# Editing a nanobody against a carboxymuconolactone decarboxylase-like protein

The target is a carboxymuconolactone decarboxylase-like domain-containing protein from Bacillota, possibly just one domain of it.

Target sequence: MSYIDERKENGEMNKELVKSAPEIMKAFGDLHAEYTKESATTLVEKEMVALGISITIKCIPCMLAHITSFKKAGGTREQLVDVIKTCILMNGGPGTAYGAKALKMYDELD

Starting nanobody, numbered sequentially along the chain: EVQLVESGGGLVQPGGSLRLSCAASGSDVSENYMAWYRQAPGKGRELVAGIGSKGSTTYADSVKGRFTISRDNAKNTLYLQMNSLRPEDTAVYYCAFLDESPDYYGVHLYWGQGTLVTVSS

All structures here are computed, and every effect rests on a prediction model's score for the interface, not on a measurement.

## Round 1: Pro102His/Leu109Ala

Pro102His/Leu109Ala is a poorer predicted binder than the starting design, which remains the baseline. Both positions lie in the nanobody's CDR3 loop. Pro102 has no steady contact, whereas Leu109 rests against target Val18 and Pro22. Alanine probably covers too little of that nonpolar patch, though losing proline may also loosen the loop. The variant cannot be placed confidently, so its contacts are unknown.

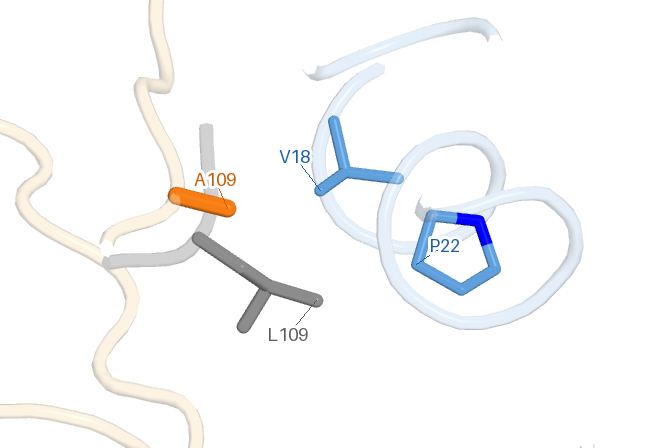
Leu109Ala near target Val18 and Pro22, with the old side chain gray, the new one orange and target residues blue. The close-ups each come from a single predicted structure, whose polar contacts are dashed; the text goes by what most predictions agree on, which may be fewer bonds.

## Round 2: Tyr33Leu/Leu109Asn

For Tyr33Leu/Leu109Asn, the predicted effect is negative. Tyr33, in CDR1, lies against target Lys19, and leucine offers no flat ring for a lysine chain to rest on. Asparagine is about the size of Leu109 but brings a polar amide to target Val18 and Pro22. Either change could matter, and no reliable pose emerges.

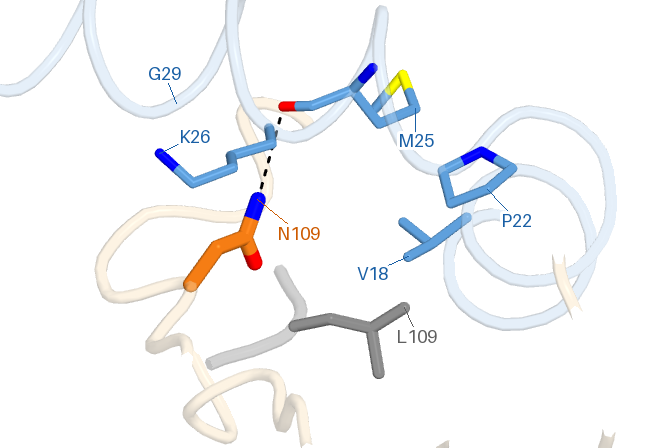
Leu109Asn among target Val18, Pro22 and Lys26.

## Round 3: Gly106Tyr/Val107Asp

Gly106Tyr/Val107Asp is predicted to improve binding and becomes the baseline. In CDR3, Gly106 has no steady contact, but the new tyrosine nestles against target Phe28, His32 and His66 and hydrogen-bonds to His66. Tyrosine suits such a site, pairing a ring for aromatic neighbors with a polar tip. Val107 leans on target Lys15, while its aspartate replacement only grazes Asn14 and Lys15.

The loop appears to rearrange. Binder Tyr105 gives up target Phe28 and His32, and Tyr104 leaves target Ala65. Meanwhile, binder Asp103 gains target Ala65 and Thr68, and Pro102 reaches target Lys72. The benefit may come from this overall fit and cannot be assigned to one edit.

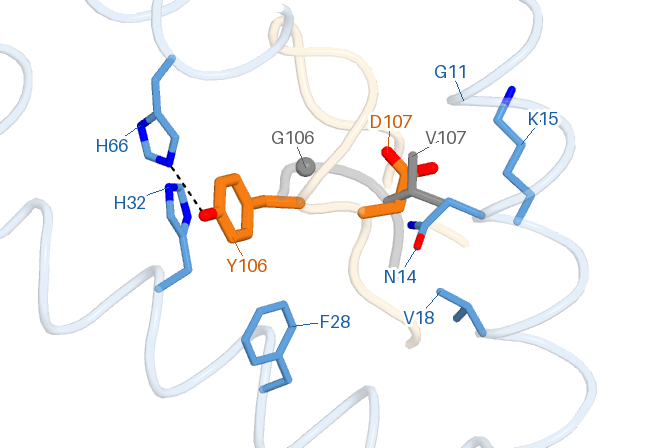
Gly106Tyr/Val107Asp with target Asn14, Lys15, Phe28, His32 and His66.

## Round 4: Tyr33Gly/His108Lys/Leu109Arg

Tyr33Gly/His108Lys/Leu109Arg is far inferior by the score, so the baseline stands. His108, in CDR3, touches target Gly29 and hydrogen-bonds to Asp30, including its backbone. Lysine could in principle pair with that acid. However, glycine strips away the ring beside target Lys19, and arginine brings charge to the nonpolar Val18 and Pro22. With no trustworthy pose, these effects cannot be separated.

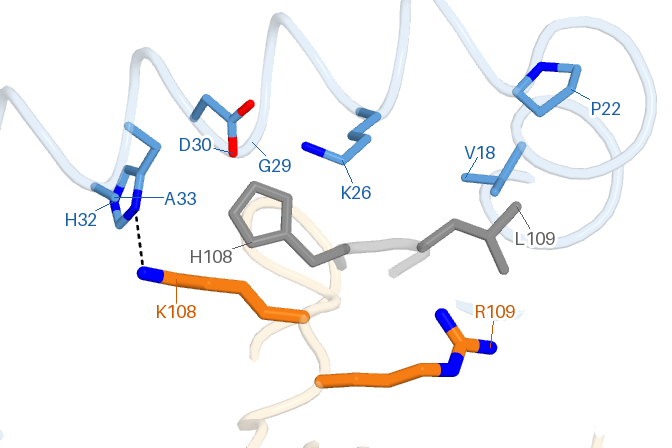
His108Lys/Leu109Arg near target Val18, Pro22, Gly29 and Asp30.

## Round 5: Tyr33Trp/Thr58Glu

The predicted effect of Tyr33Trp/Thr58Glu is negative, and neither edit is kept. Tryptophan preserves the contact with target Lys19. In CDR2, where Thr58 has no steady partner, glutamate forms a salt bridge to that same lysine. Elsewhere, binder His108 gains target Lys26 but loses a hydrogen bond to Asp30, and framework Trp111 slips off target Glu23. These distant losses may outweigh the new charge pair.

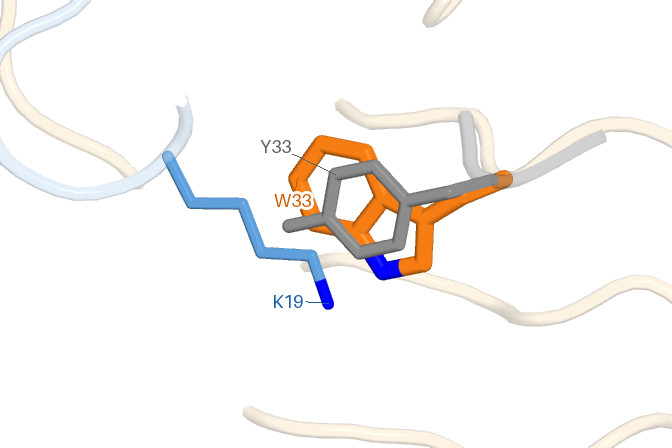
Tyr33Trp beside target Lys19.

## Round 6: Tyr33Ile/Leu98Asp

Tyr33Ile/Leu98Asp is predicted to impair binding severely, and the model finds no convincing placement. Leu98, near the start of CDR3, lies against target Lys15. An acid might seem a natural partner, but much of a lysine is hydrocarbon, which leucine can cover and short, charged aspartate cannot. Isoleucine also removes the ring beside target Lys19.

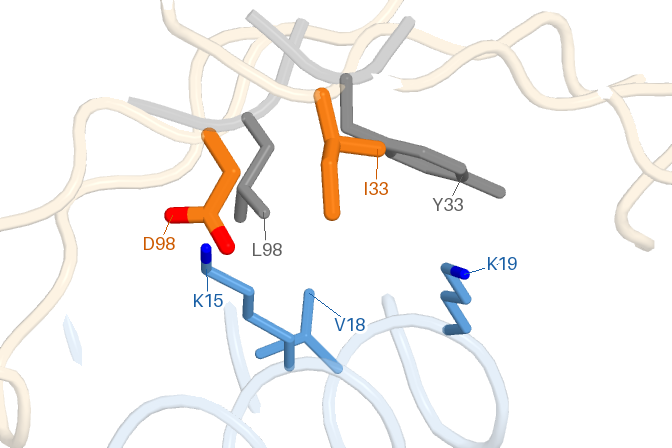
Tyr33Ile/Leu98Asp with target Lys15, Val18 and Lys19.

## Round 7: Glu100Ser/Tyr104Phe/Tyr105Val

Glu100Ser/Tyr104Phe/Tyr105Val is a much poorer predicted binder. In the baseline CDR3, Glu100 forms a salt bridge with target Lys15, and Tyr104 lies against target Arg7. Tyr105 touches target Ala65 and bonds through its backbone to Asn14. Serine cannot keep the charge pair, phenylalanine lacks a hydroxyl, and branched valine may reshape the loop. The pose is too uncertain to show which matters.

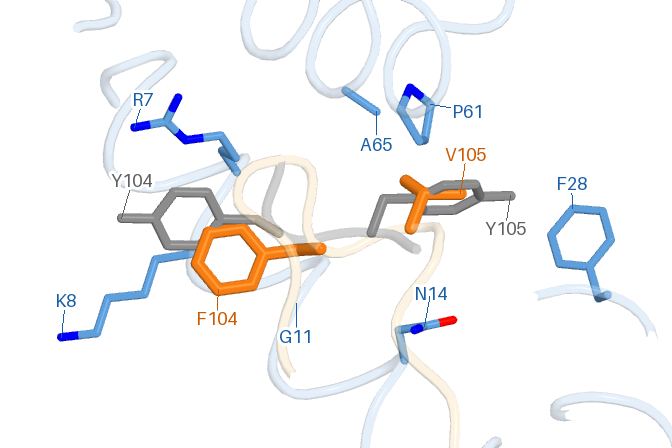
Tyr104Phe/Tyr105Val near target Arg7, Asn14, Phe28, Pro61 and Ala65.

## Round 8: Tyr104Trp/Tyr106Asn

Tyr104Trp/Tyr106Asn is predicted to be very harmful. Tryptophan enlarges the side chain next to target Arg7, while asparagine removes the ring that meets target Phe28, His32 and His66. An amide can hydrogen-bond but supplies little nonpolar surface. That loss is a plausible cause, although there is no dependable structure to check.

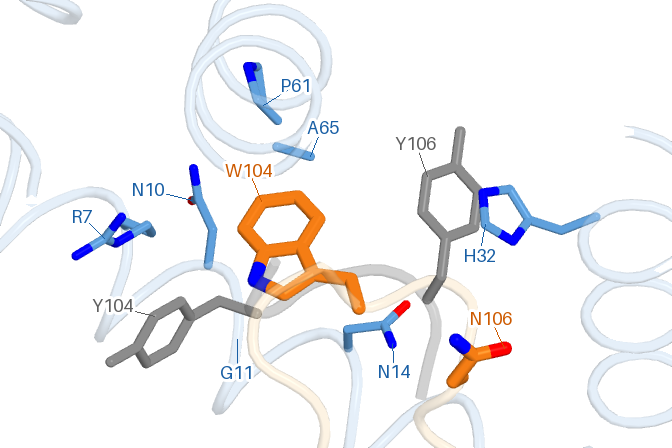
Tyr104Trp/Tyr106Asn near target Arg7, Asn14, His32 and Ala65.

## Round 9: Asp103Ser/Leu109Ala

With Asp103Ser/Leu109Ala, the predicted effect is strongly negative and the binding position becomes uncertain. Asp103 sits against target Ala65 and Thr68 without a salt bridge, so serine seems a mild substitution. Alanine again shortens the side chain over target Val18 and Pro22. Its presence in round 1 as well makes it the likelier cause.

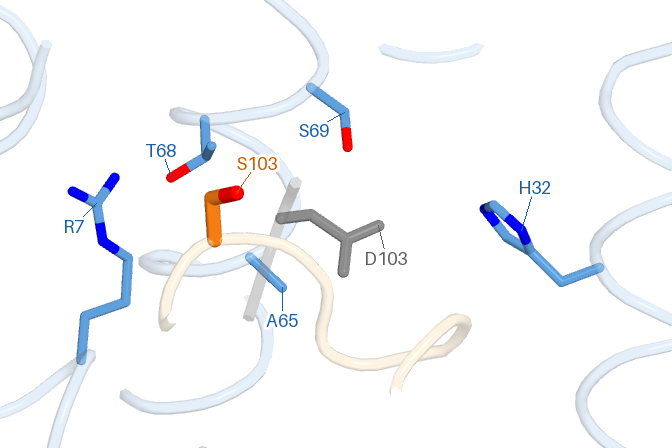
Asp103Ser near target Ala65, Thr68 and Ser69.

## Round 10: Tyr104Phe/Tyr106Val/Asp107Ser

Tyr104Phe/Tyr106Val/Asp107Ser scores as greatly inferior and yields no credible pose. Phenylalanine keeps a ring available for target Arg7, and serine replaces an aspartate that only brushes target Asn14 and Lys15. The most drastic change is at 106, where valine offers neither a ring for target Phe28 and His32 nor a hydroxyl for His66.

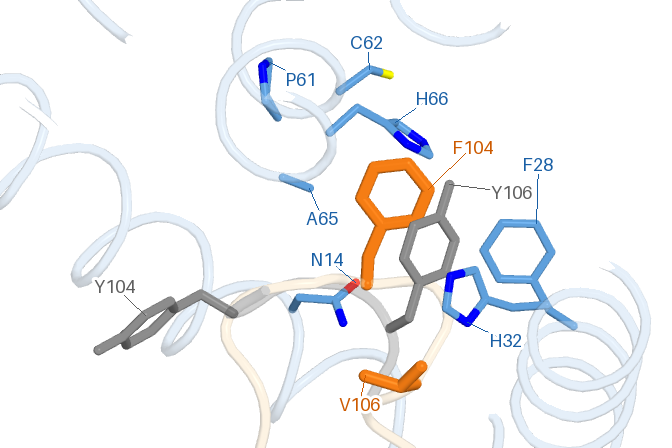
Tyr104Phe/Tyr106Val laid onto the baseline pose, near target Asn14, Phe28, His32 and His66.

## Round 11: Tyr33Arg/Glu100Ile/Asp103Tyr

Tyr33Arg/Glu100Ile/Asp103Tyr is predicted to impair binding greatly. Arginine puts a positive charge where Tyr33 meets target Lys19, and isoleucine removes the acid paired with target Lys15. Both changes look ill suited to this basic surface. Tyrosine may also crowd target Ala65 and Thr68, but the variant's placement is too doubtful to tell.

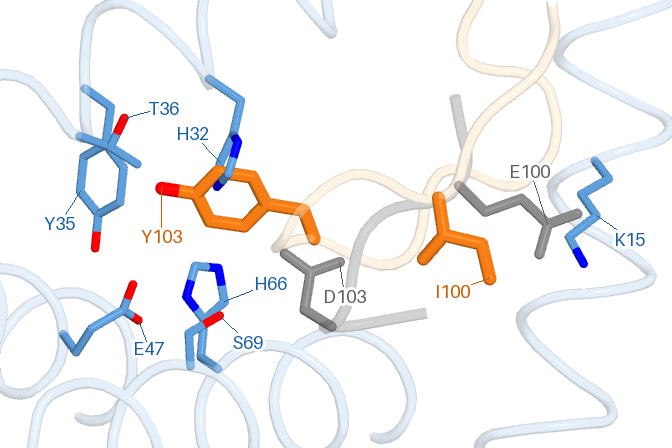
Glu100Ile/Asp103Tyr laid onto the baseline pose, near target Lys15, His32, His66 and Ser69.

## Round 12: Asp103Ser/Tyr104Gly/His108Arg

Asp103Ser/Tyr104Gly/His108Arg is a better predicted binder, and all three edits enter the baseline. Serine keeps the contacts with target Ala65 and Thr68, which supports suspecting Leu109Ala in round 9. Glycine gives up the ring against target Arg7 and only skims Arg7, Asn10, Gly11 and Asn14. Arginine replaces histidine's hydrogen bonds to target Asp30 with a salt bridge, while touching Gly29 and Ala33.

Binder Leu109 also gains target Lys26, though Tyr105 loses its backbone bond to target Asn14. The charge pair and a more flexible loop are both reasonable explanations, and neither is tested alone.

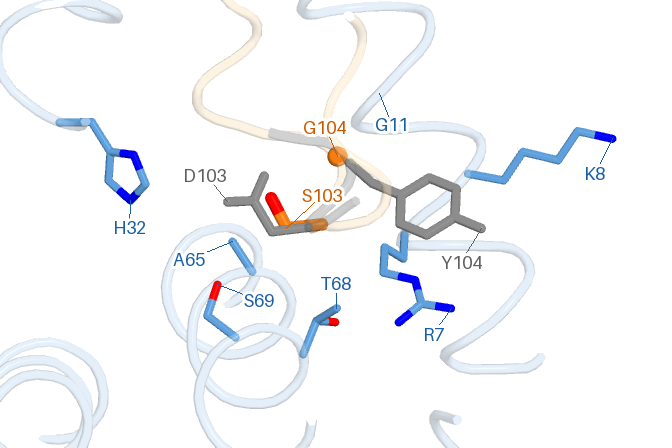
Asp103Ser/Tyr104Gly with target Arg7, Gly11, Ala65 and Thr68.

## Round 13: Ser103Phe/Tyr106Lys

Ser103Phe/Tyr106Lys is predicted to be highly harmful, and the model cannot settle on a pose. Phenylalanine adds bulk where a small side chain fits against target Ala65 and Thr68, much as tyrosine does in round 11. Lysine swaps the ring at target Phe28, His32 and His66 for a flexible, charged chain. Either could disturb the loop's fit.

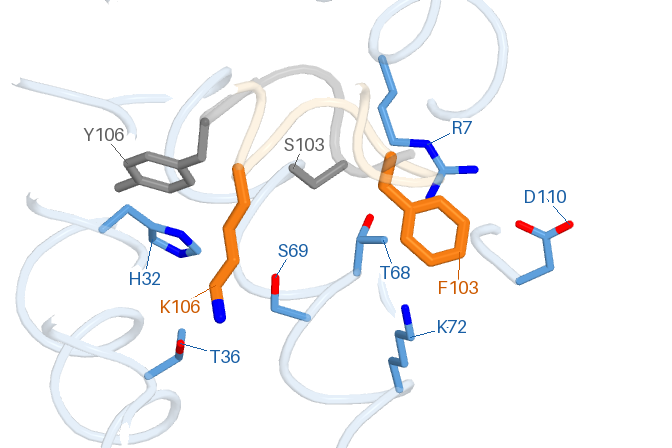
Ser103Phe/Tyr106Lys laid onto the baseline pose, near target His32, Thr68, Ser69 and Lys72.

## Round 14: Leu98Trp/Gly104Met

Leu98Trp/Gly104Met gives a large negative predicted effect, with no secure placement. Tryptophan may be too bulky for leucine's place against target Lys15. Methionine restores a side chain near target Arg7 and Gly11, but earlier baselines accommodate tyrosine at 104, so size alone is an incomplete explanation there.

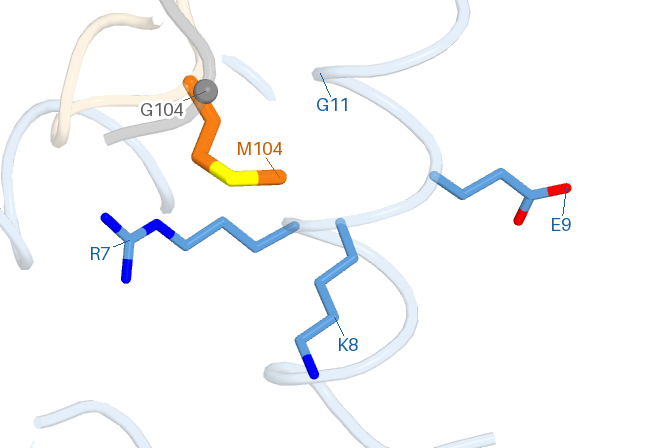
Gly104Met near target Arg7, Lys8 and Gly11.

## Round 15: Thr58Glu/Ser103Asp

Thr58Glu/Ser103Asp is superior by the score and becomes the baseline. Unlike threonine, Glu58 reaches target Lys19, lying along it and forming a salt bridge. The restored Asp103 touches target Ala65 and Thr68, just as serine does. Binder Gly104 gains a backbone-to-backbone hydrogen bond with target Gly11, and Tyr105 regains its bond to target Asn14 and adds Pro61.

Thr58Glu also appears in round 5, with the opposite outcome. Tyr33Trp may be the liability there, although the CDR3 sequence differs too.

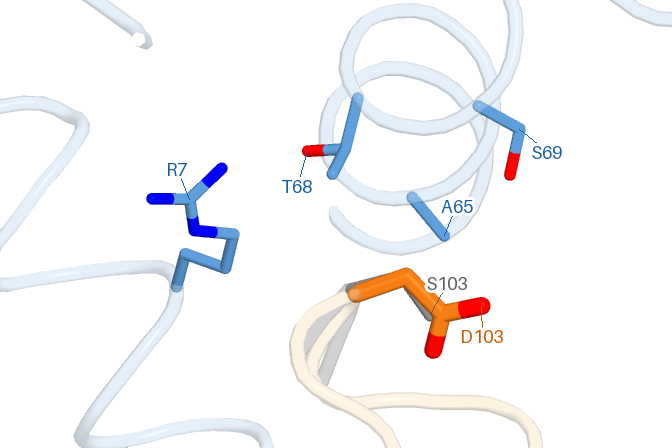
Ser103Asp near target Arg7, Ala65, Thr68 and Ser69.

## Round 16: Tyr33Trp/Pro102Ser/Gly104Pro

Tyr33Trp/Pro102Ser/Gly104Pro is predicted to impair binding, leaving the baseline unchanged. Tyr33 now contacts target Lys15 and Lys19, but tryptophan keeps only Lys19. Serine hydrogen-bonds to target Lys72, whereas Pro102 merely brushes Arg7 and Thr68. Pro104 touches target Gly11 and bonds through its backbone to Asn14, but it lacks glycine's amide hydrogen, and the bond to Gly11 disappears.

Binder Asp103 and Leu109 gain hydrogen bonds to target Ser69 and Lys26, respectively. However, binder Glu58 fits less closely against target Lys19, Asp103 leaves target Thr68, and Tyr105 leaves target Phe28. The new bonds apparently do not repay the lost fit.

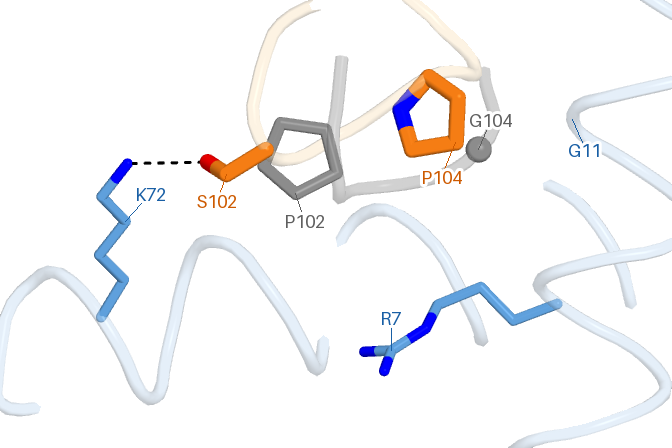
Pro102Ser/Gly104Pro with target Arg7, Gly11 and Lys72.

## Round 17: Leu98Gln/Arg108Gln/Leu109Asp

Leu98Gln/Arg108Gln/Leu109Asp is a far poorer predicted binder, with no well-defined pose. Polar groups replace the leucines at target Lys15 and at Val18, Pro22 and Lys26. Neutral glutamine at 108 cannot keep the salt bridge to target Asp30. The variant probably sacrifices nonpolar contact and charge pairing together.

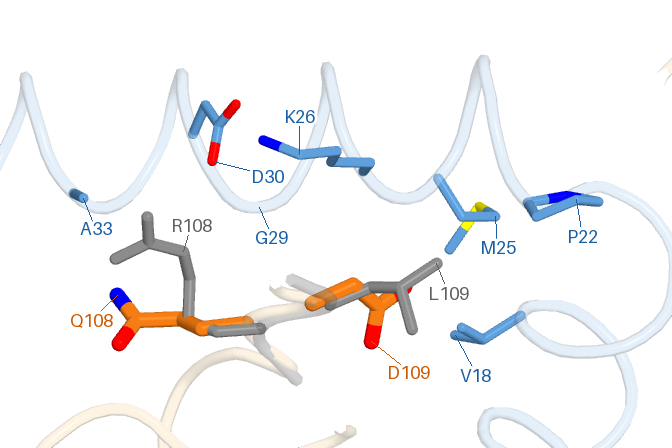
Arg108Gln/Leu109Asp laid onto the baseline pose, near target Val18, Pro22, Lys26 and Asp30.

## Round 18: Leu109Phe/Tyr110Lys

For Leu109Phe/Tyr110Lys, the predicted effect is sharply negative. Phenylalanine keeps target Val18 and Pro22 but trades Lys26 for Lys19. Its CDR3 neighbor Tyr110 lightly touches target Lys26, while lysine finds no steady partner and may be repelled.

Binder Gly104 switches its backbone bond from target Gly11 to Asn14, Tyr106 loses target Ala65, and Glu58 lies less snugly against target Lys19. The larger ring may displace the loop, but these shifts do not fully explain so large a drop.

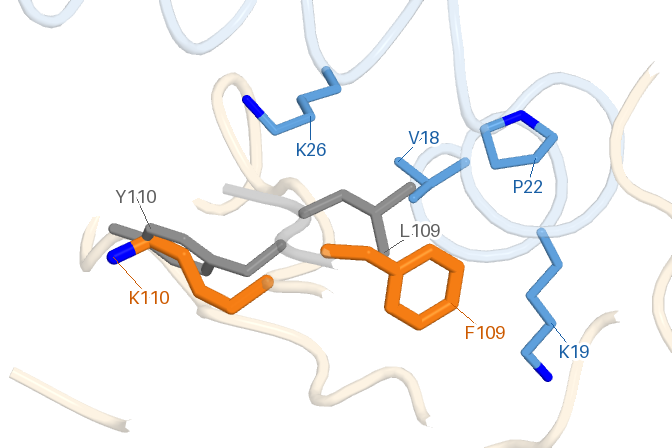
Leu109Phe/Tyr110Lys with target Val18, Lys19, Pro22 and Lys26.

## What this target wants from a binder

The best design is the round 15 baseline, a far better predicted binder than the start, with a confidently modelled interface. It carries Thr58Glu/Tyr104Gly/Gly106Tyr/Val107Asp/His108Arg.

Final sequence: EVQLVESGGGLVQPGGSLRLSCAASGSDVSENYMAWYRQAPGKGRELVAGIGSKGSTEYADSVKGRFTISRDNAKNTLYLQMNSLRPEDTAVYYCAFLDESPDGYYDRLYWGQGTLVTVSS

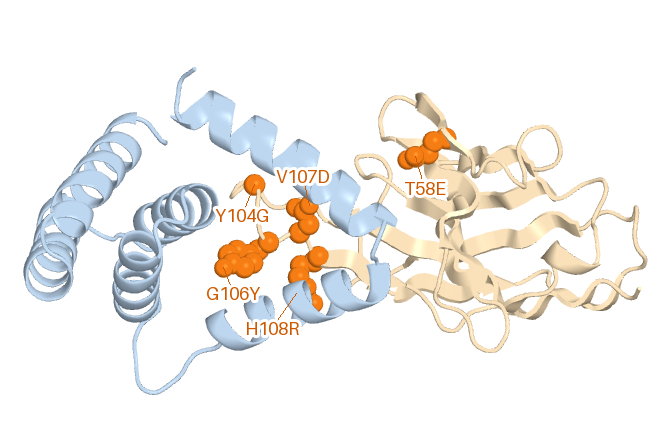
The final complex, with the target pale blue, the binder pale orange and side chains that differ from the start as orange spheres.

The predictions favor a CDR3 that combines aromatic contact with well-placed charges. Binder Tyr105 and Tyr106 share the target surface formed by Phe28, His32, Pro61, Ala65 and His66. Binder Glu100 and Arg108 pair with target Lys15 and Asp30, and Glu58 in CDR2 pairs with target Lys19. A small polar residue suits 103, Gly104 brings the backbone close to target Gly11, and Asp107 hydrogen-bonds to target Asn14.

They also favor keeping binder Leu109 over target Val18 and Pro22, Leu98 against target Lys15, and Tyr33 beside both target Lys15 and Lys19. Framework Tyr37, Arg45 and Trp111, which are never edited, extend the interface across target Lys19, Pro22, Glu23 and Lys26.

Because edits always come in groups, advice on any single position is an inference. With that caution, the predictions argue against replacing binder Tyr33, Tyr106 or either leucine, placing a ring at 103, removing the acid at 100, or trading close fit for extra hydrogen bonds.